# Changing an antibody against an ArnR1-like domain, step by step

The starting design was an antibody Fv with no reliably predicted position on its target, an ArnR1-like winged helix-turn-helix domain-containing protein from an unclassified Methanothrix. Nothing was measured in a lab: all structures and outcomes here were computed.

Target sequence: MPSRRSRDQLVCIILTICLGEGATKTKIIYDAGLNFNTVKSYLGLLIRKGLIEVVQGDLIRYKTTPKGEKALRCLKELEAIYS

Starting design: VH: QVQLQQSDAELVKPGASVKISCKASGYTFNPKSFHWVKQKPEQGLEWIGYIYLFFGDTKYNEKFKGKATLTADKSSSTAYMQLNSLTSEDSAVYFCKMIPPDYWGQGTTLTVSS VL: DIVMTQSQKFMSTSLGNRVSVTCKASQNIDKSVAWFQQKPGQSPKTLIYSASSRLSGVPDRFTGSGSGTDFTLTINNVQSEDLAEYFCQQFNGESRTFGGGTKLEIK

Predicted structure:
């Protein structure tokens, strides 16, 4: 399993990709440079925590929630401190 | 208008190292990732790896571990790829690709000549 | 270790025709495929991601299809500027791998 810092970085990457109108699962995989199983696992976690919501339409999209945006800002601040 | 500018062509001797840069300018979203791709004449494309600009998180194609080192400077929106222990097999055009948005650099030609 | 196979290295067609470039994955990759165009002397350009999603600015005569192991890039109403090499790429596995490319010649 990745370290806590590596997991936080992956969370930040996914939350960022899903800002605005959101993204499909394969778009997230493509942009993040991650594999299918990893993205699926993180999306499940982020939805359960209320950081990402599922948006129905012609395609299913994953959209960062206002709570997710707050989490993203906090994670970026923490990463800046450790750097 | 997004631009992705790579450093100039390099002519180097075997055993040396080289560092290729890729700078994003213009209107871009943050954070962004940079992917590196190798293309030899008459051969296909090989994905080298990526670096996520903001966090410095990297992933490498196993074939390029030890050969390539990816770094980034987020203040200048610049990604770097260092290639070590150069041989003639490293002679190629190297592309960076940024995402998001999805843009390709112009390529950097590396010639390793004894 | 996912191998992407483009069985046709060269294809020839006429202006206005429809051409299909195929790509086969060595295992199920769902829709984790992207398509690239590389014109002579130029950098690659991303056309399609997620098997069928066109990037902004890519003409709608370029369409992608497929899921699982078999993928197709279709170019309708081929134009002279479509002279290029076309590559598929998988992004499902640990590494990203490209197909060997298909060079499209326009008579």
């Amino acid at each position: 399993m990745p370290s806590r810092r590596s997991r936080d970085q992956l969370v930040c990457i996914i939350l960022t990709i899903c800002l605005g109108e959101g993204a499909t699962k394969t778009k997230i995989i493509y942009d993040a440079g991650l594999n299918f199983n990893t993205v699926k696992s993180y999306l499940g976690l982020l939805i359960r925590k209320g950081l990402i919501e599922v948006v129905q339409g012609d395609l299913i999209r994953y959209k960062t929630t206002p709570k997710g945006e707050k989490a993203l800002r906090c994670l970026k601040e923490l990463e800046a401190i450790y750097s | 208008q997004v631009q992705l500018q790579q450093s100039d062509a390099e002519l180097v001797k075997p055993g040396a190292s080289v560092k290729i840069s890729c700078k994003a300018s213009g209107y871009t979203f943050n954070p962004k990732s940079f992917h590196w791709v190798k293309q030899k004449p008459e051969q296909g494309l090989e994905w080298i790896g990526y670096i996520y600009l903001f966090f410095g998180d990297t992933k490498y194609n196993e074939k390029f571990k030890g050969k390539a080192t990816l770094t980034a400077d987020k203040s200048s929106s610049t990604a770097y790829m260092q290639l070590n222990s150069l041989t003639s097999e490293d002679s190629a055009v190297y592309f960076c690709k940024m995402i998001p948005p999805d843009y390709w650099g112009q390529g950097t030609t590396l010639t390793v000549s004894s | 270790d996912i191998v992407m196979t483009q069985s046709q290295k060269f294809m020839s067609t006429s202006l206005g025709n429809r051409v299909s470039v195929t790509c086969k994955a060595s295992q199920n990759i769902d829709k984790s495929v992207a398509w690239f165009q590389q014109k002579p002397g130029q950098s690659p350009k991303t056309l399609i991601y997620s098997a069928s999603s066109r990037l902004s600015g890519v003409p709608d005569r370029f369409t992608g299809s497929g899921s699982g192991t078999d993928f197709t890039l279709t170019i309708n109403n081929v134009q002279s500027e479509d002279l290029a090499e076309y590559f598929c790429q998988q992004f499902n596995g640990e590494s990203r791998t490209f197909g060997g490319g298909t060079k499209l010649e326009i008579k």

Each step altered the best design so far, called the parent, and was judged against it. Residues are numbered sequentially along each chain.

## Step 1: heavy-chain F55Q/light-chain F91R

Two phenylalanines, in the CDR-H2 and CDR-L3 loops, became glutamine and arginine. Neither had dependable contacts. Upon F55Q/F91R, the complex was predicted to form less readily. The antibody still had no clear position, so contacts could not explain the decline.

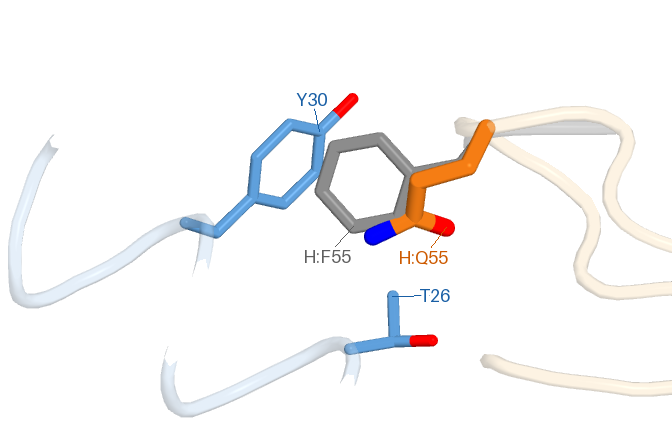
Heavy-chain F55Q near target Thr26 and Tyr30, with the parent laid onto the new pose (old side chain gray, new one orange, target residues blue). Throughout, dashed lines are the polar contacts of just the one model drawn; some don't hold up in repeat predictions, and the text doesn't count them.

## Step 2: heavy-chain S33R/light-chain G93T

A CDR-H1 serine and a CDR-L3 glycine, both without established partners, were enlarged. The mutant was classed as affinity-neutral in the prediction. Its placement stayed uncertain, and the parent was kept.

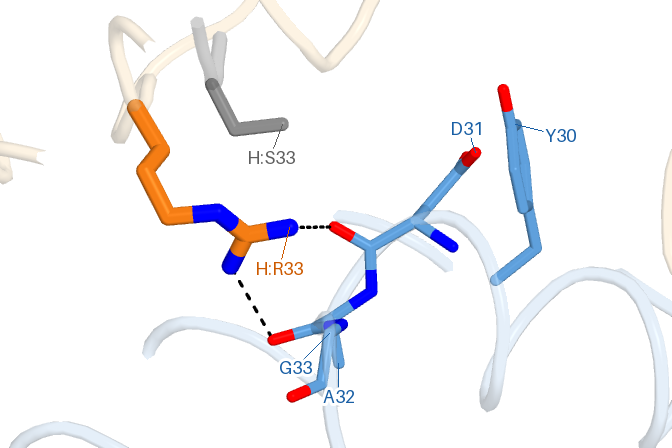
Heavy-chain S33R with target Tyr30, Asp31, Ala32 and Gly33.

## Step 3: heavy-chain Y50H/light-chain D30S

This step shrank a ring in CDR-H2 and removed a charge from CDR-L1, at sites whose contacts were unknown. The computed effect on binding was neutral. No definite pose emerged, and neither change was adopted.

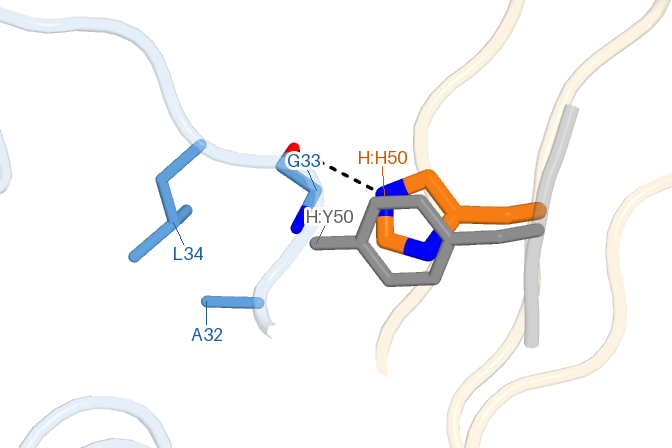
Heavy-chain Y50H with target Ala32, Gly33 and Leu34.

## Step 4: light-chain Y49E/N92L

A framework tyrosine became glutamate and a CDR-L3 asparagine became leucine; neither had assignable contacts. Predicted affinity was about that of the parent. The pose remained unresolved, so the starting design stayed.

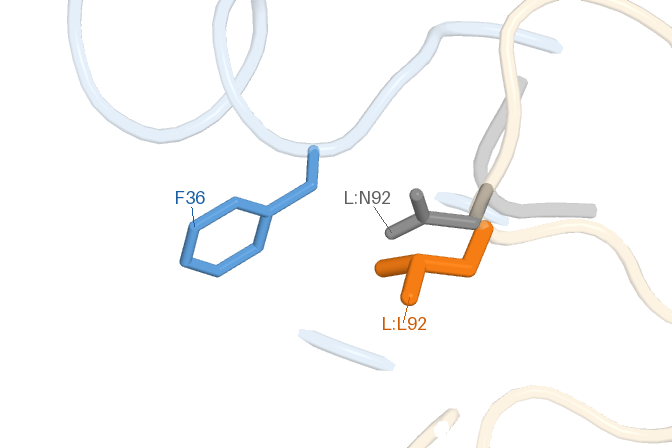
Light-chain N92L with target Phe36.

## Step 5: heavy-chain P31M/Y52F

Methionine replaced a CDR-H1 proline, and a CDR-H2 tyrosine lost its hydroxyl. What the old residues touched was uncertain. Upon P31M/Y52F, the modelled complex formed more readily, and this design became the parent.

The antibody now had a defined position. Heavy-chain Met31 lay against target Cys12, Ile13, Thr16 and Lys76, and heavy-chain Phe52 met the same isoleucine. Nonpolar side chains probably suited this largely hydrophobic patch, though neither change could be credited alone.

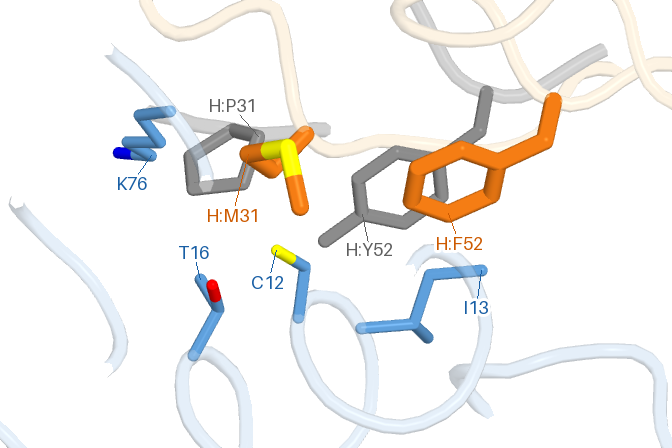
Heavy-chain P31M/Y52F with target Cys12, Ile13, Thr16 and Lys76.

## Step 6: light-chain S32K

Light-chain Ser32, in CDR-L1, only grazed target Thr26 and Ile29. The lysine mutant was predicted to be strongly affinity-reducing and was dropped. It had no dependable pose, perhaps because a long, charged side chain could not fit where serine had.

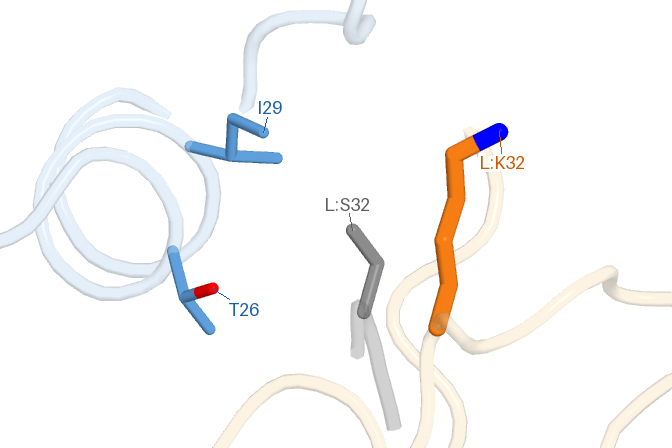
Light-chain S32K with target Thr26 and Ile29.

## Step 7: heavy-chain D102W/light-chain E94A

Heavy-chain Asp102 (CDR-H3) hydrogen-bonded to target Tyr30, and light-chain Glu94 (CDR-L3) to target Asn35. The predicted effect of replacing both was a large reduction in binding, so the parent stood. The antibody could no longer be placed reliably. Losing two hydrogen-bonding carboxylates may have mattered, as may tryptophan's bulk.

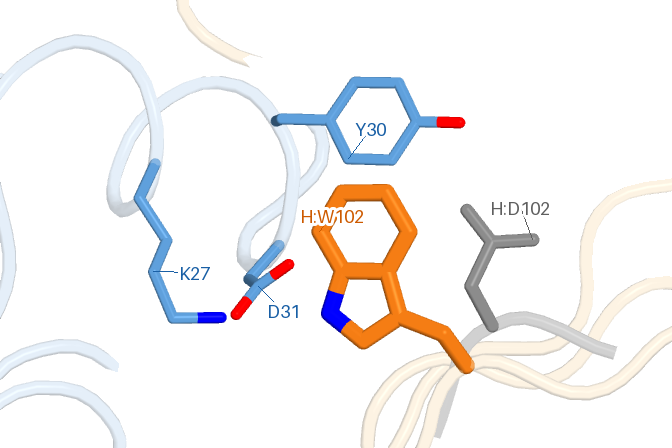
Heavy-chain D102W with target Lys27, Tyr30 and Asp31.

## Step 8: heavy-chain F55L/light-chain Y49F

Heavy-chain Phe55 nestled among target Gln9, Cys12, Ile13 and Glu79, while light-chain Tyr49 rested on target Lys27 and Tyr30. With F55L/Y49F, expected affinity was greatly diminished versus the parent, which was kept. The pose became uncertain, suggesting that the lost ring, the lost hydroxyl or both had helped hold it.

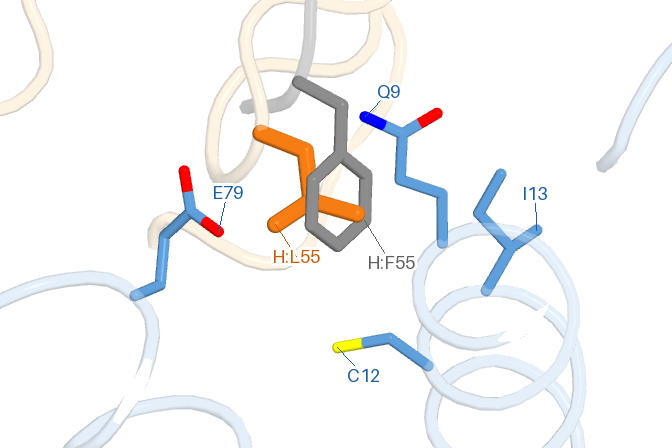
Heavy-chain F55L with target Gln9, Cys12, Ile13 and Glu79.

## Step 9: heavy-chain I99Q/light-chain N92Q

Heavy-chain Ile99 (CDR-H3) leaned on target Tyr30 and Asp31, and light-chain Asn92 shared a backbone-to-backbone hydrogen bond with target Phe36. Once both became glutamine, the complex was predicted to form less readily, and the pair was discarded. No clear pose remained; a polar amide may have substituted poorly for isoleucine's hydrocarbon surface.

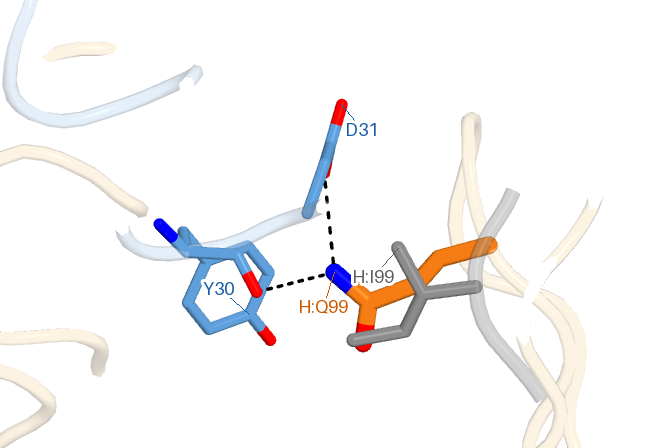
Heavy-chain I99Q with target Tyr30 and Asp31.

## Step 10: light-chain N92Y

Light-chain Asn92, which held target Phe36 through the backbone, became tyrosine. The mutant was computed to be strongly affinity-enhancing and became the parent.

The backbone bond survived, the new ring settled against target Phe36, and light-chain Asp30 gained contact with that residue too. Covering a hydrophobic ring without giving up the hydrogen bond likely explained the gain.

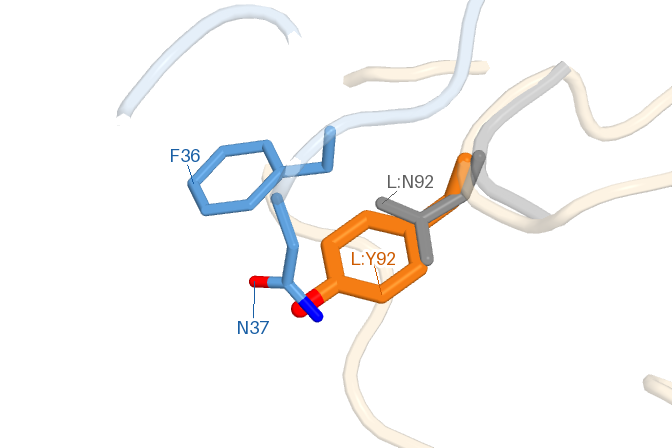
Light-chain N92Y with target Phe36 and Asn37.

## Step 11: heavy-chain I99L

Heavy-chain Ile99, touching target Tyr30 and Asp31, was exchanged for its isomer leucine. The modelled effect on binding was a reduction, so isoleucine stayed. Leucine kept target Tyr30 but lost Asp31, although light-chain Arg96 gained a hydrogen bond to the backbone of target Ile29. Shape apparently mattered beyond hydrophobicity alone.

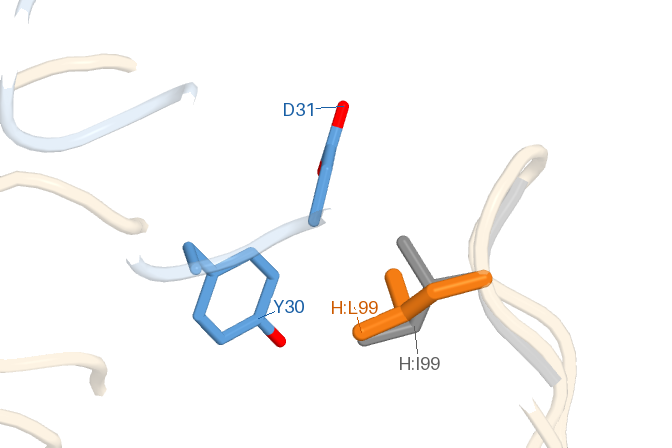
Heavy-chain I99L with target Tyr30 and Asp31.

## Step 12: heavy-chain F52Y/light-chain S32Q

Heavy-chain Phe52 sat against target Ile13, and light-chain Ser32 brushed target Thr26, Ile29 and Phe36. With F52Y/S32Q, predicted affinity fell far below that of the parent, which stayed.

Yet contacts multiplied. The tyrosine touched target Ile13 and Ala32 and hydrogen-bonded to the target backbone at Asp31 and Ala32. The glutamine pressed on serine's former neighbours and hydrogen-bonded to target Thr26, against which light-chain Ser50 now packed. These contacts did not explain the loss, though burying polar groups can cost more than their new bonds repay.

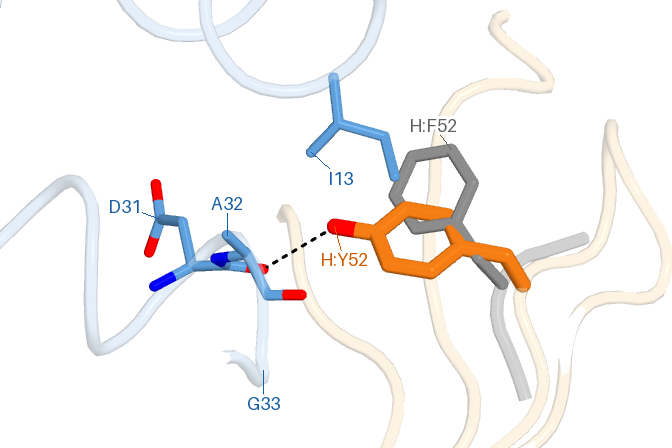
Heavy-chain F52Y with target Ile13, Asp31, Ala32 and Gly33.

## Step 13: light-chain Y49W

Light-chain Tyr49 lay against target Lys27 and Tyr30. Upon Y49W, the computed complex formed far less readily, and tyrosine was kept. Tryptophan held both contacts and also reached target Thr26, but light-chain Ser50 traded its hydrogen bond to that threonine for simple packing. The larger ring may have disturbed its neighbour's bond.

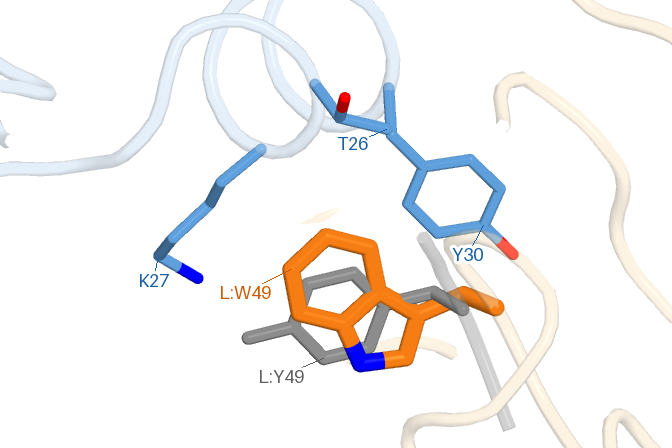
Light-chain Y49W with target Thr26, Lys27 and Tyr30.

## Step 14: heavy-chain D57L/light-chain E94D

Heavy-chain Asp57 (CDR-H2) had no consistent partner, while light-chain Glu94 hydrogen-bonded to target Asn35. The double mutant was predicted to be affinity-enhancing and was carried forward as the parent.

The leucine skimmed target Gln9, Leu10 and Ile13, and the shorter aspartate kept the bond to target Asn35. Heavy-chain Asp102 also gained packing against target Tyr30. Removing a charge beside the hydrophobic patch may have helped, but the changes were not tested separately.

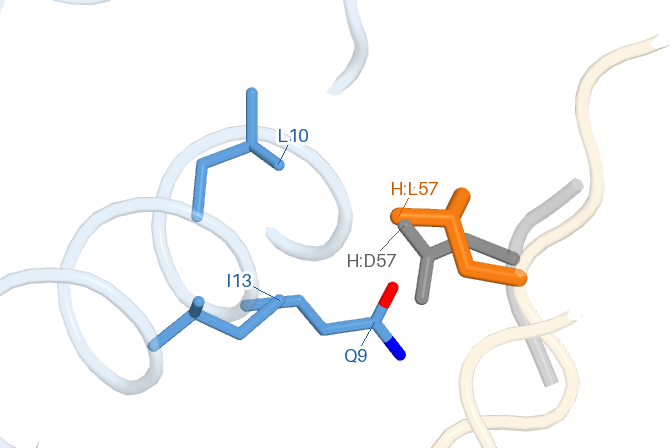
Heavy-chain D57L with target Gln9, Leu10 and Ile13.

## Step 15: heavy-chain F52Y/light-chain Y92F

A hydroxyl was added to heavy-chain Phe52, beside target Ile13, and removed from light-chain Tyr92, which gripped target Phe36. The expected effect on binding was a large reduction, and both changes were rejected.

Heavy-chain Tyr52 touched target Ile13 and Leu34, but light-chain Phe92 made no lasting contact, and heavy-chain Phe29 left target Thr16. F52Y had now appeared in two large losses, making it suspect without isolating it.

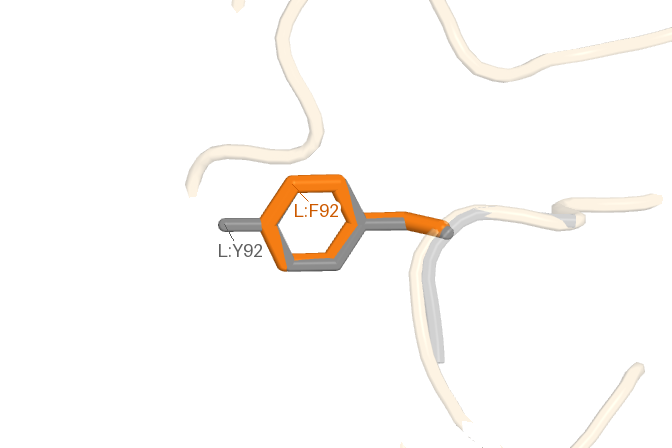
Light-chain Y92F, with the parent laid onto the new pose and no target residue near enough to draw.

## Step 16: heavy-chain I99P

Proline replaced heavy-chain Ile99, which spanned target Tyr30 and Asp31. Modelled affinity was diminished versus the parent, so the change was dropped.

Proline touched only target Asp31, leaving target Tyr30 to heavy-chain Pro100. The backbone of target Gly33 switched its hydrogen bond from heavy-chain Tyr50 to light-chain Arg96, and heavy-chain Phe29 lost target Thr16. Proline's constrained backbone may have shifted the wider interface.

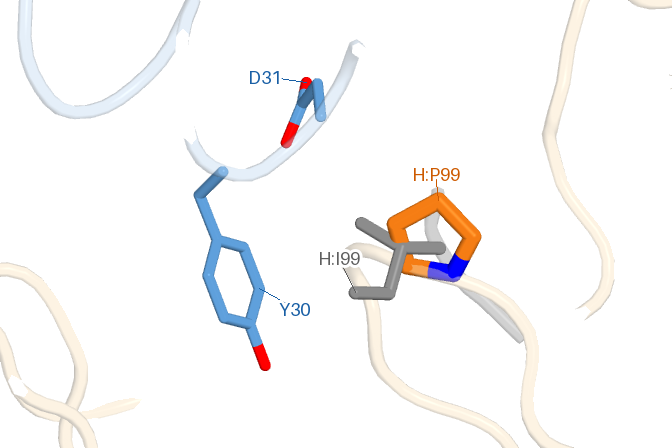
Heavy-chain I99P with target Tyr30 and Asp31.

## Step 17: heavy-chain F52I/I99Y

In the parent, heavy-chain Phe52 met target Ile13, and heavy-chain Ile99 met target Tyr30 and Asp31. Upon F52I/I99Y, the complex was predicted to form much less readily, and the parent was retained.

The new isoleucine still reached target Ile13, while the tyrosine touched target Tyr30 and Gly33 but not Asp31. Heavy-chain His35 took over the backbone bond to target Gly33 from heavy-chain Tyr50, whose packing moved to target Leu34. Heavy-chain Leu57 settled on target Leu10, but light-chain Ser50 lost its bond to target Thr26. The bulky tyrosine may have forced this rearrangement, though either change could have contributed.

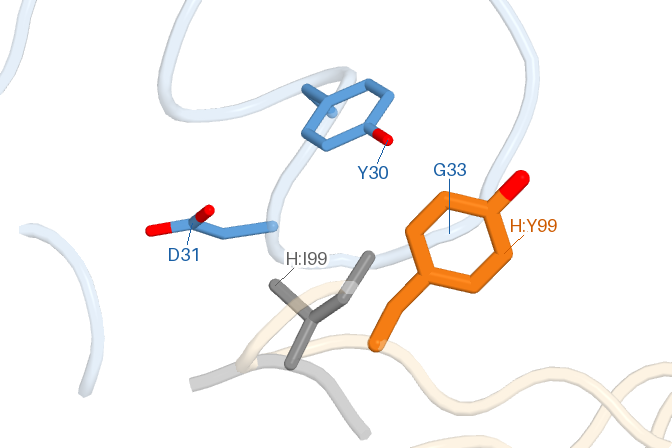
Heavy-chain I99Y with target Tyr30, Asp31 and Gly33.

## The best design and what the target wants

The best design came from step 14 and carried heavy-chain P31M/Y52F/D57L and light-chain N92Y/E94D. It was predicted to bind far better than the starting design, through a confidently modelled interface.

Final design: VH: QVQLQQSDAELVKPGASVKISCKASGYTFNMKSFHWVKQKPEQGLEWIGYIFLFFGLTKYNEKFKGKATLTADKSSSTAYMQLNSLTSEDSAVYFCKMIPPDYWGQGTTLTVSS VL: DIVMTQSQKFMSTSLGNRVSVTCKASQNIDKSVAWFQQKPGQSPKTLIYSASSRLSGVPDRFTGSGSGTDFTLTINNVQSEDLAEYFCQQFYGDSRTFGGGTKLEIK

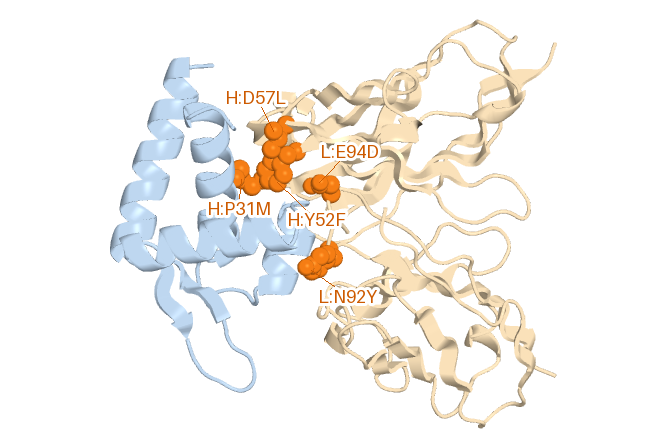
The whole final complex, with the target pale blue, the antibody pale orange and side chains that differ from the start as orange spheres.

On the target helix around Cys12, Ile13 and Thr16, the predictions favored nonpolar cover from heavy-chain Phe29, Met31, Phe52 and Phe55, with Leu57 at the edge. Heavy-chain Phe54 and Phe55 also lay against target Glu79.

Around target Tyr30, they favored close packing by heavy-chain Ile99 and the rings of light-chain Tyr49 and Phe91, alongside hydrogen bonds from heavy-chain Lys97 and Asp102. Of the residues tried at heavy-chain position 99, only isoleucine was seen to span target Tyr30 and Asp31.

At target Phe36, they favored light-chain Tyr92, the clearest single gain. Hydrogen bonds completed the interface: heavy-chain Tyr50 and light-chain Arg96 to the target backbone at Gly33 and Leu34, light-chain Asp94 to target Asn35, and light-chain Ser50 to target Thr26.

The predictions argued against long side chains at light-chain position 32, tryptophan at light-chain position 49, replacing heavy-chain Ile99 and, less certainly, a hydroxyl at heavy-chain position 52. Extra contacts alone were no guide; the favored designs added packing while preserving the hydrogen bonds already in place.